A binder at this site had to cover a patch of aliphatic side chains, with small alanines and a glycine among them, while accommodating the arginines and aspartates alongside. Burying the nonpolar surface without stranding a charge was the chemical problem. The target was a STAS domain-containing protein from Dactylosporangium, possibly a single domain of it. All complexes described here were modeled, and all binding outcomes are predictions drawn from those models, with nothing measured.

Target sequence: MTAERAPQEPATPTAASPAGHVEVLVTERLDVASVRRCQAMLAHALSRHPARLIVDLSRCSGIDATGIGVLLDAHRALWRQGSRLTLRAVPPEVWRMFVLARVDHVFDVVAQESAAAVPPQAG

Starting 72-residue minibinder: QIPPELFAGLSREMFRRFLDFYYDALSEPEPSEETRREIEFLGAAVDYMAEQKPEEYAEEIRRAREAARAAA

Predicted structure:
């Protein structure tokens, strides 16, 4: 059962076709040094007109205002197409920057996919 | 208040993108809370560039501030 409550439009909780969603893994900082690579990667994903774009940040080591701009650009582009950007596995360092920039409620954020498995709980 | 140091290193190319986003967001007649947060972030970028590079972006800053006033 999908717990996500998006728009009022009929939502299909079934798995989308590969053309229905696209996943992108960020493996470096999202900042001024990586901005061109990250923009190119996201532009390619957006050109496929996905119903949902998932950006996995589990390996993203940090972000600055330029990186937030890259994500905001993708967010607004998808919004115009009637689609949603989802950020997955946002690390604490990146989350802290979202809070400082006061954009912590702008992006849809979900837990890491491997967290759906039963992770070891070593208290 | 958004710390201005967050915008250190903001490139000319990205600032021009920010201005496009700003105008688009300001043009929304009934902005959502999400859009209001975006406007706050983008306005802070304009203020940062006005402080750090006032002559280089003078016309862009003036236009952005006029648009924000008109939208208010």
């Amino acid at each position: 059962m999908t717990a996500e409550r998006a728009p009022q439009e009929p939502a299909t909780p079934t798995a989308a076709s590969p053309a229905g969603h696209v996943e992108v893994l960020v493996t470096e900082r999202l900042d001024v040094a990586s901005v061109r690579r990250c923009q190119a990667m996201l532009a390619h994903a957006l050109s496929r007109h996905p119903a949902r774009l998932i950006v996995d940040l589990s390996r993203c080591s940090g972000i600055d205002a330029t990186g937030i701009g890259v994500l905001l650009d993708a967010h607004r582009a998808l919004w115009r197409q009637g689609s949603r950007l989802t950020l997955r596995a946002v690390p604490p360092e990146v989350w802290r920057m979202f809070v400082l920039a006061r954009v912590d409620h702008v992006f849809d954020v979900v837990a890491q996919e491997s967290a759906a498995a039963v992770p070891p709980q070593a208290g | 208040q958004i710390p201005p140091e967050l915008f250190a290193g903001l490139s000319r190319e990205m600032f021009r993108r920010f201005l496009d986003f700003y105008y688009d967001a300001l043009s929304e007649p009934e902005p959502s809370e999400e859009t209001r947060r975006e406007i706050e972030f983008l306005g802070a970028a304009v203020d940062y560039m006005a402080e750090q590079k006032p002559e280089e972006y003078a016309e862009e800053i003036r236009r952005a501030r006029e648009a924000a006033r008109a939208a208010a």

In the starting model, the binder's N-terminal loop laid Ile2, Pro3, Leu6 and Phe7 against the target's Ala65 and the stretch from Leu100 to Arg102. Its first helix ran across Thr66, Gly69 and Asp73 toward Arg76 and Arg80, and its second placed Phe41 among the target's Ala65, Ile68, Leu72, Ala101 and Val103. Each trial mutated the incumbent, the best design up to that point, and was compared with it.

Trial 1, F7I, gave a far poorer predicted binder. Phe7, in the binder's loop, had rested against the target's Ala65, whereas the variant could not be placed on the target with confidence. A shorter, branched side chain may cover that small residue less well than a flat ring.

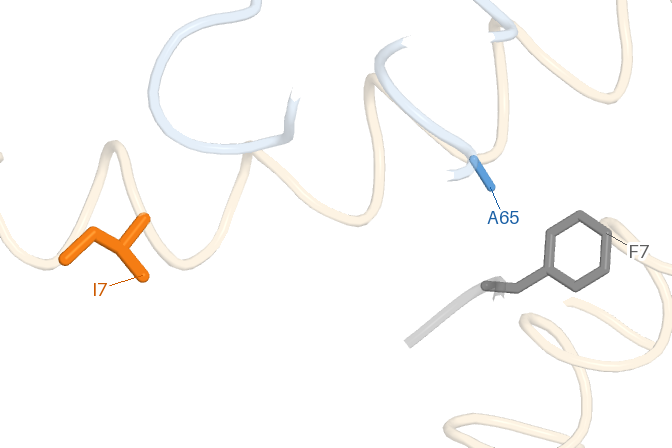
F7I near target Ala65, with the variant laid onto the earlier pose; the old side chain is gray, the new one orange and target residues blue. These views use one predicted model apiece and draw its polar contacts as dashes; the text follows the consensus of the predictions, so the two can differ.

In trial 2, E34S/I61V came out ahead in the prediction and became the incumbent. Glu34, in the second helix, had hydrogen-bonded to the target's His75 and leaned on Val106; serine only grazed them. Position 61, in the third helix, stayed clear of the target with either residue. The contacts did not explain the gain, and neither mutation could be credited alone.

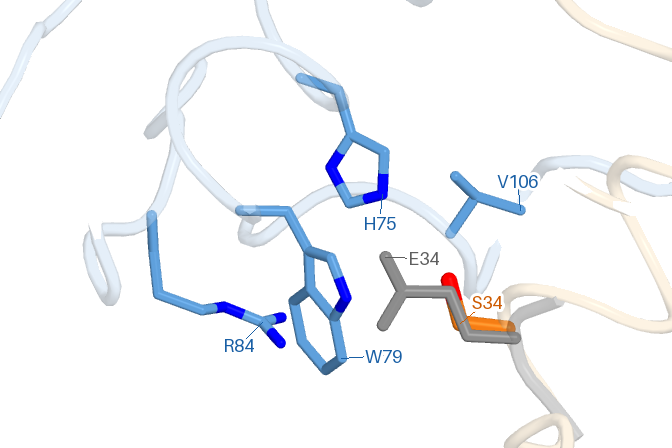
E34S with target His75, Trp79, Arg84 and Val106.

The predicted effect of E28G/E40F/F41Y, trial 3, was strongly negative, and no reliable complex emerged. The binder gave up Glu28 and Glu40, which had formed salt bridges with the target's Arg76 and Arg102, while tyrosine added a hydroxyl to a ring that had sat among nonpolar residues. Any of the three could have contributed.

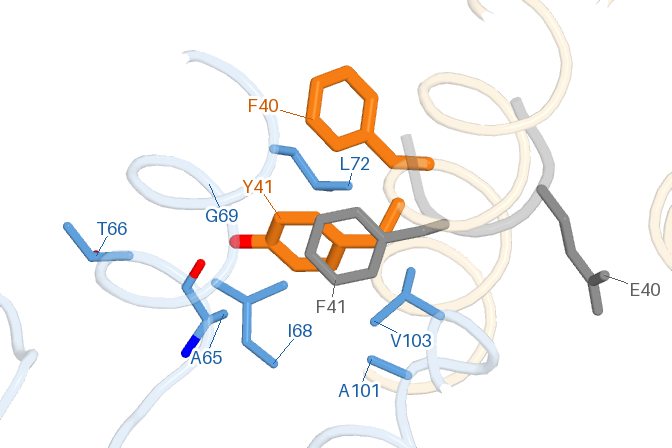
F41Y and E40F, with target residues including Ala65, Ile68, Leu72 and Val103.

Trial 4 introduced M14H/F21L/A25L, which was predicted to boost binding and was carried forward. Along the first helix, His14 kept methionine's contact with the target's Thr66 and added a hydrogen bond to Gln39. Phe21 had lain over the target's Gly69, Leu72 and Asp73, whereas Leu21 met Leu72 and Arg76. Leu25 settled against Arg76, which alanine had hardly reached. Arginine's hydrocarbon stem can be a good partner for leucine, though the benefit could only be assigned to the trio.

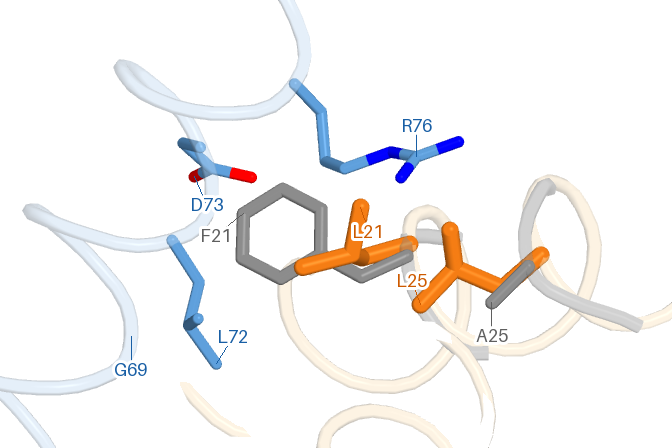
F21L and A25L with target Gly69, Leu72, Asp73 and Arg76.

L10Y/R17Y/F41L, in trial 5, fell far behind in the prediction, with no dependable binding mode. The binder's Leu10 had only brushed the target's Thr66, but Arg17 had paired with Asp73 and Phe41 had occupied the nonpolar patch. Removing a charge partner and shrinking that side chain were both plausible costs.

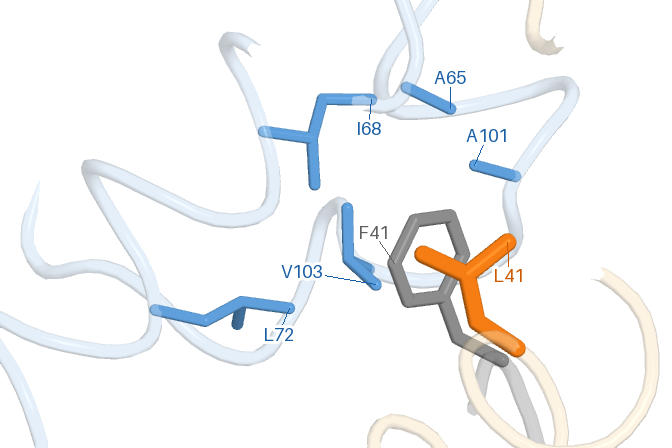
F41L with target Ala65, Ile68, Leu72, Ala101 and Val103.

Trial 6 combined F7L/L21K/F41I into a much poorer predicted binder. All three new side chains made only glancing contact: Leu7 with the target's Ala65, Lys21 with Gly69 and Asp73, and Ile41 with the patch phenylalanine had occupied. The binder shifted, its Ile2 leaving Ala101 and Arg102 and its His14 losing the bond to Gln39. The loosening was too widespread to trace to one mutation.

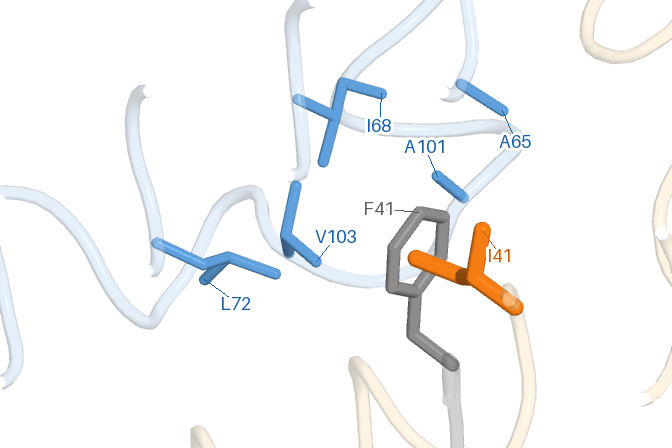
F41I with target Ala65, Ile68, Leu72, Ala101 and Val103.

F41M alone, trial 7, was predicted to diminish binding. Methionine still reached the target's Ala65, Ile68 and Val103 but let go of Leu72 and Ala101, and a new contact from the binder's Phe18 to Ala65 did not compensate. This suggested that the patch needed the breadth of the ring as well as its hydrophobicity.

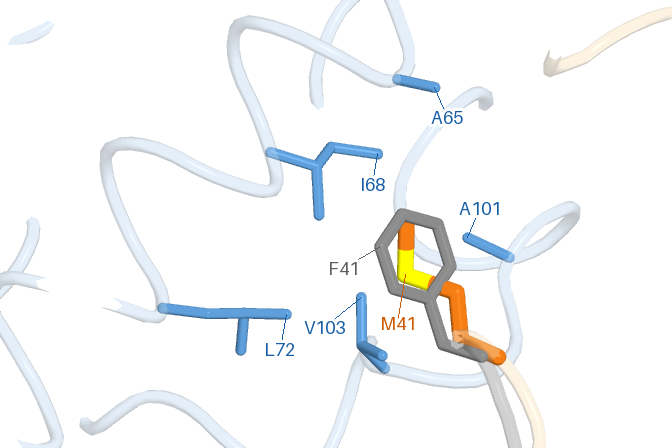
F41M with target Ala65, Ile68, Leu72, Ala101 and Val103.

For L21E in trial 8, the predicted effect was large and negative. Leucine's contacts with the target's Leu72 and Arg76 gave way to a carboxylate close to Asp73, so repulsion probably compounded the lost packing. The binder's Arg37 and Glu38 gained some packing, but hydrogen bonds from His14 to Gln39 and from Arg37 to the Arg102 backbone disappeared.

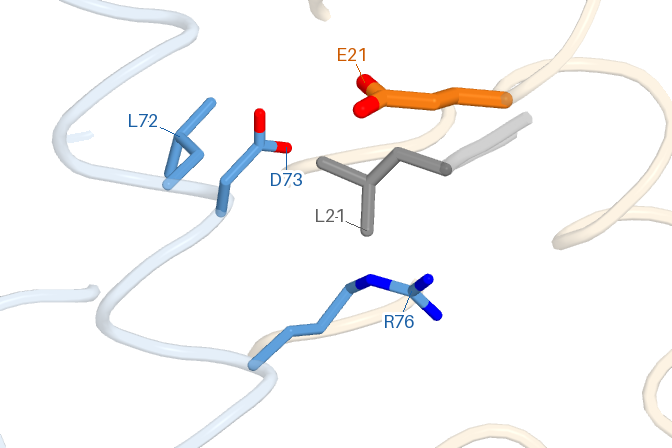
L21E with target Leu72, Asp73 and Arg76.

Trial 9, F18N/R37Q, came out far behind in the prediction. Phe18, in the first helix, had covered the target's Gly69, which asparagine scarcely reached. Gln37 removed a positive charge near the target's Arg102, kept the hydrogen bond to its backbone, and added bonds to Asp104 and the His105 backbone. Since those changes looked helpful, losing the ring over the glycine was the likelier cause, although it was not tested separately.

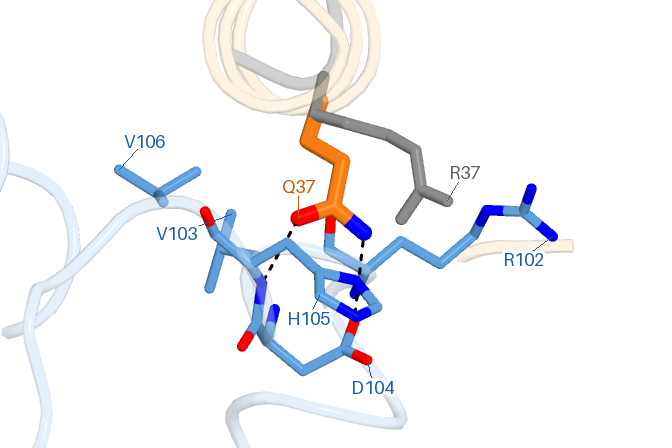
R37Q with target residues Arg102 through Val106.

With E38M, trial 10 yielded a better predicted binder, which took over as the incumbent. Glu38, in the second helix, had lain against the target's Leu72 and Val106 while pairing with Arg76. Methionine kept both nonpolar contacts and added His75. The design improved despite losing that salt bridge and the hydrogen bond from its Arg37 to the Arg102 backbone, which suggested that these surroundings suited a flexible, uncharged chain better than a carboxylate.

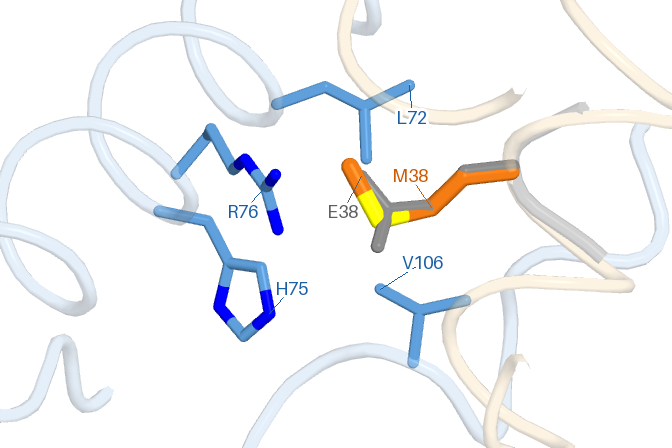
E38M with target Leu72, His75, Arg76 and Val106.

F7W, in trial 11, was predicted to diminish binding sharply. Tryptophan still lay against the target's Ala65, and the binder's Leu6 gained contacts with Asp64 and Ala65, including a backbone hydrogen bond. However, the binder's Ile2 and Glu40 both lost their packing against Arg102. The larger ring may have rearranged the loop at the expense of that side of the interface.

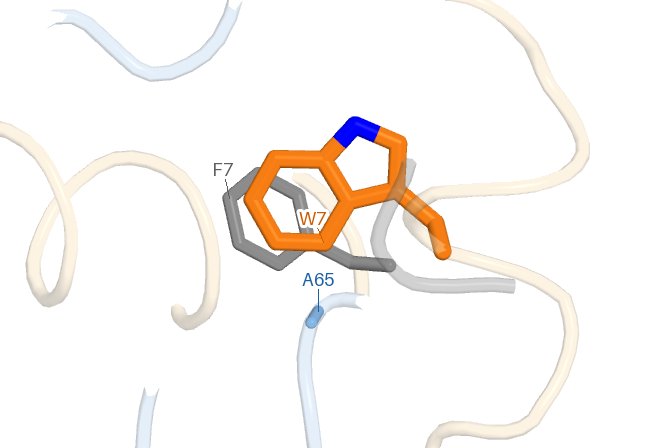
F7W beside target Ala65.

Trial 12 tested L6Y/F7Y/E40K, a far poorer predicted binder whose placement was uncertain. The loop's Leu6 and Phe7 had covered the target's Ala101 and Ala65, and tyrosines brought bulk and hydroxyls to both nonpolar contacts. Lysine meanwhile reversed the charge that had paired with Arg102. This trial alone could not separate those effects.

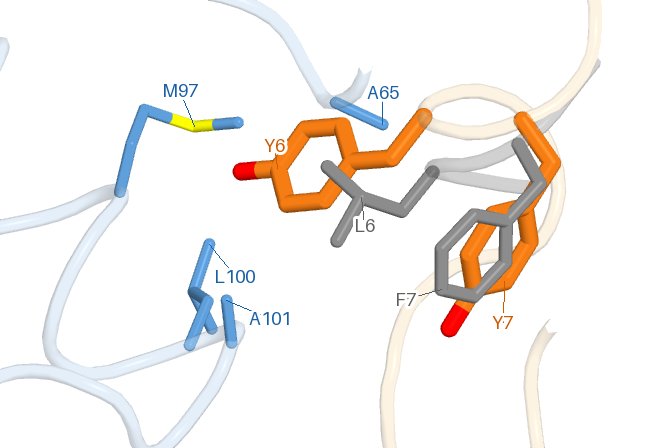
L6Y and F7Y, laid onto the earlier pose, with target Ala65, Met97, Leu100 and Ala101.

The prediction put D24E/M38L/A67R, trial 13, far behind the incumbent. Glu24 preserved aspartate's salt bridges to the target's Arg76 and Arg80, and position 67 in the third helix remained out of contact. Leu38 held the target's Leu72 and Val106 but missed His75. That small difference did not readily account for so large a drop.

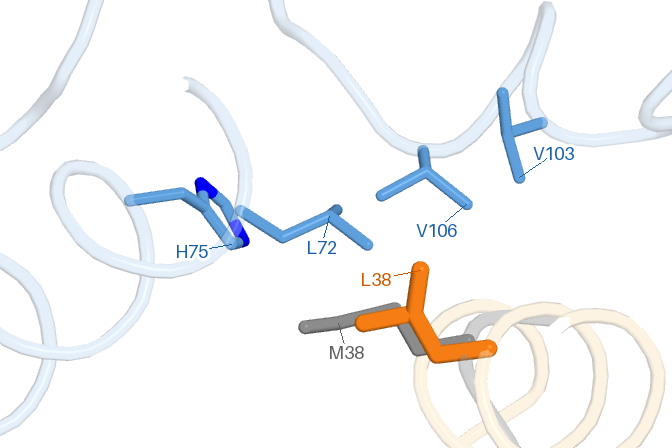
M38L with target Leu72, His75, Val103 and Val106.

In trial 14, F7M/L21I had a strongly negative predicted effect. Met7 only skimmed the target's Ala65, and Ile21 lay against Asp73 in place of Leu72 and Arg76. New salt bridges from the binder's Glu13 to Arg36 and its Arg37 to Asp104 did not rescue the design. Both replacements were hydrophobic, which pointed to shape as the problem at one or both positions.

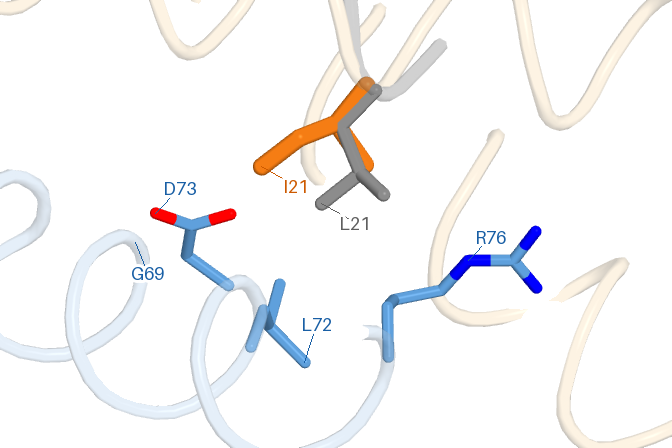
L21I with target Gly69, Leu72, Asp73 and Arg76.

E40K by itself, trial 15, left predicted binding about the same, and the incumbent stayed. Glu40 had both leaned on and paired with the target's Arg102, whereas lysine made no lasting contact. The binder's Arg37 also ceased to sit near Arg102, perhaps offsetting the loss. The salt bridge thus appeared dispensable, making the tyrosines the likelier culprits in trial 12.

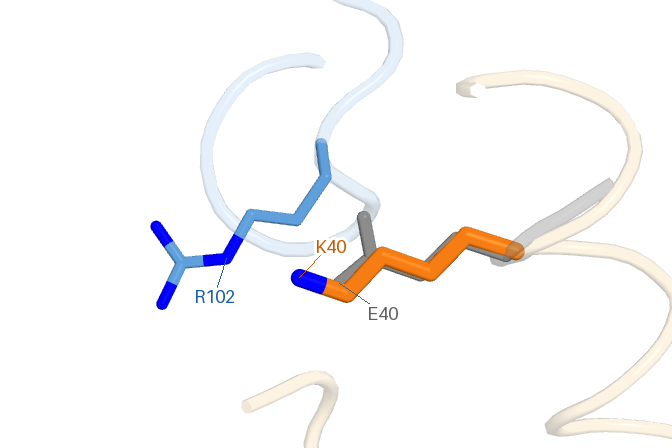
E40K beside target Arg102.

Trial 16, D24W/E28I, was predicted to bind much more weakly. Asp24 had paired with the target's Arg76 and Arg80, and Glu28 with Arg76. Their replacements both met Trp79, and Trp24 also lay on Arg76, but the salt bridges were gone, as was the contact between the binder's Leu25 and Arg76. Despite gains elsewhere, including the binder's Leu42 reaching Leu72, nonpolar cover seemed a poor substitute for countercharge here.

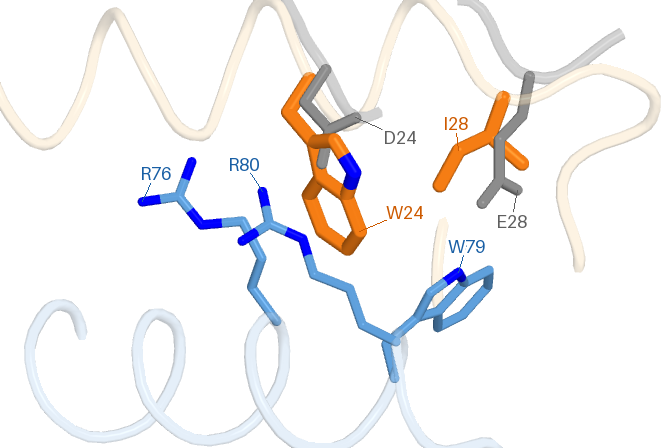
D24W and E28I with target Arg76, Trp79 and Arg80.

R37K, trial 17, was level with the incumbent in the prediction and was not kept. Lysine retained the positive charge near the target's Arg102 and dropped arginine's contact with Val106, while the binder's Glu13 gained a salt bridge to Arg36. The guanidinium group apparently added little.

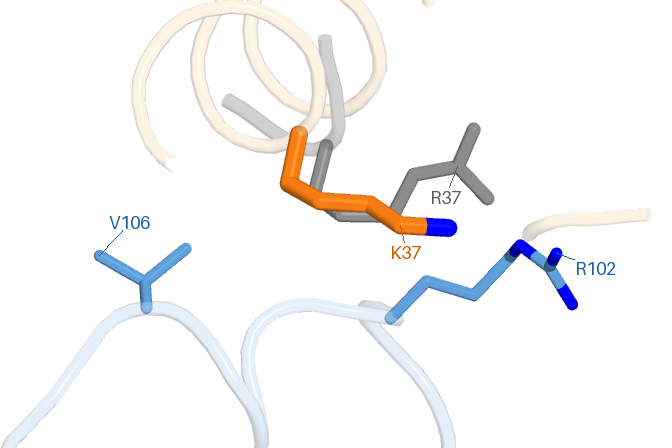
R37K with target Arg102 and Val106.

The best design overall came from trial 10 and carried M14H/F21L/A25L/E34S/E38M/I61V. It was a far better predicted binder than the start, with a confidently modeled interface.

Final sequence: QIPPELFAGLSREHFRRFLDLYYDLLSEPEPSESTRRMIEFLGAAVDYMAEQKPEEYAEEVRRAREAARAAA

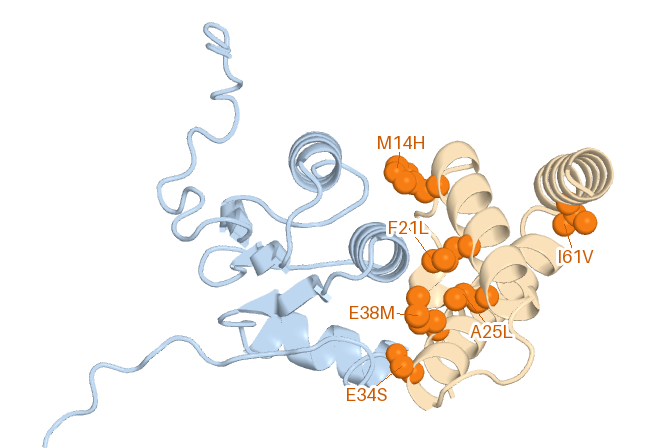
The final complex, with the target pale blue, the binder pale orange and side chains that differ from the start as orange spheres.

Taken together, the predictions favored closely fitted nonpolar side chains over the target's aliphatic surface. The best-supported binder choices were Phe7 against Ala65, Phe41 among Ala65, Ile68, Leu72, Ala101 and Val103, and Met38 across Leu72, His75 and Val106. Leu21 against Leu72 and Arg76 was clearly preferred to an acid. The binder's Leu6, Phe18, Leu25 and hydrogen-bonding His14 also looked worth keeping, though their evidence came from combined mutations.

Among the binder's charges, the predictions favored retaining the acidic pair at 24 and 28 opposite the target's Arg76 and Arg80 and, more tentatively, Arg17 opposite Asp73, while positions 37 and 40 each tolerated lysine. They argued against swapping Phe7 or Phe41 merely for another hydrophobic residue, placing a carboxylate beside the target's Asp73, or stripping the countercharges from Arg76 and Arg80.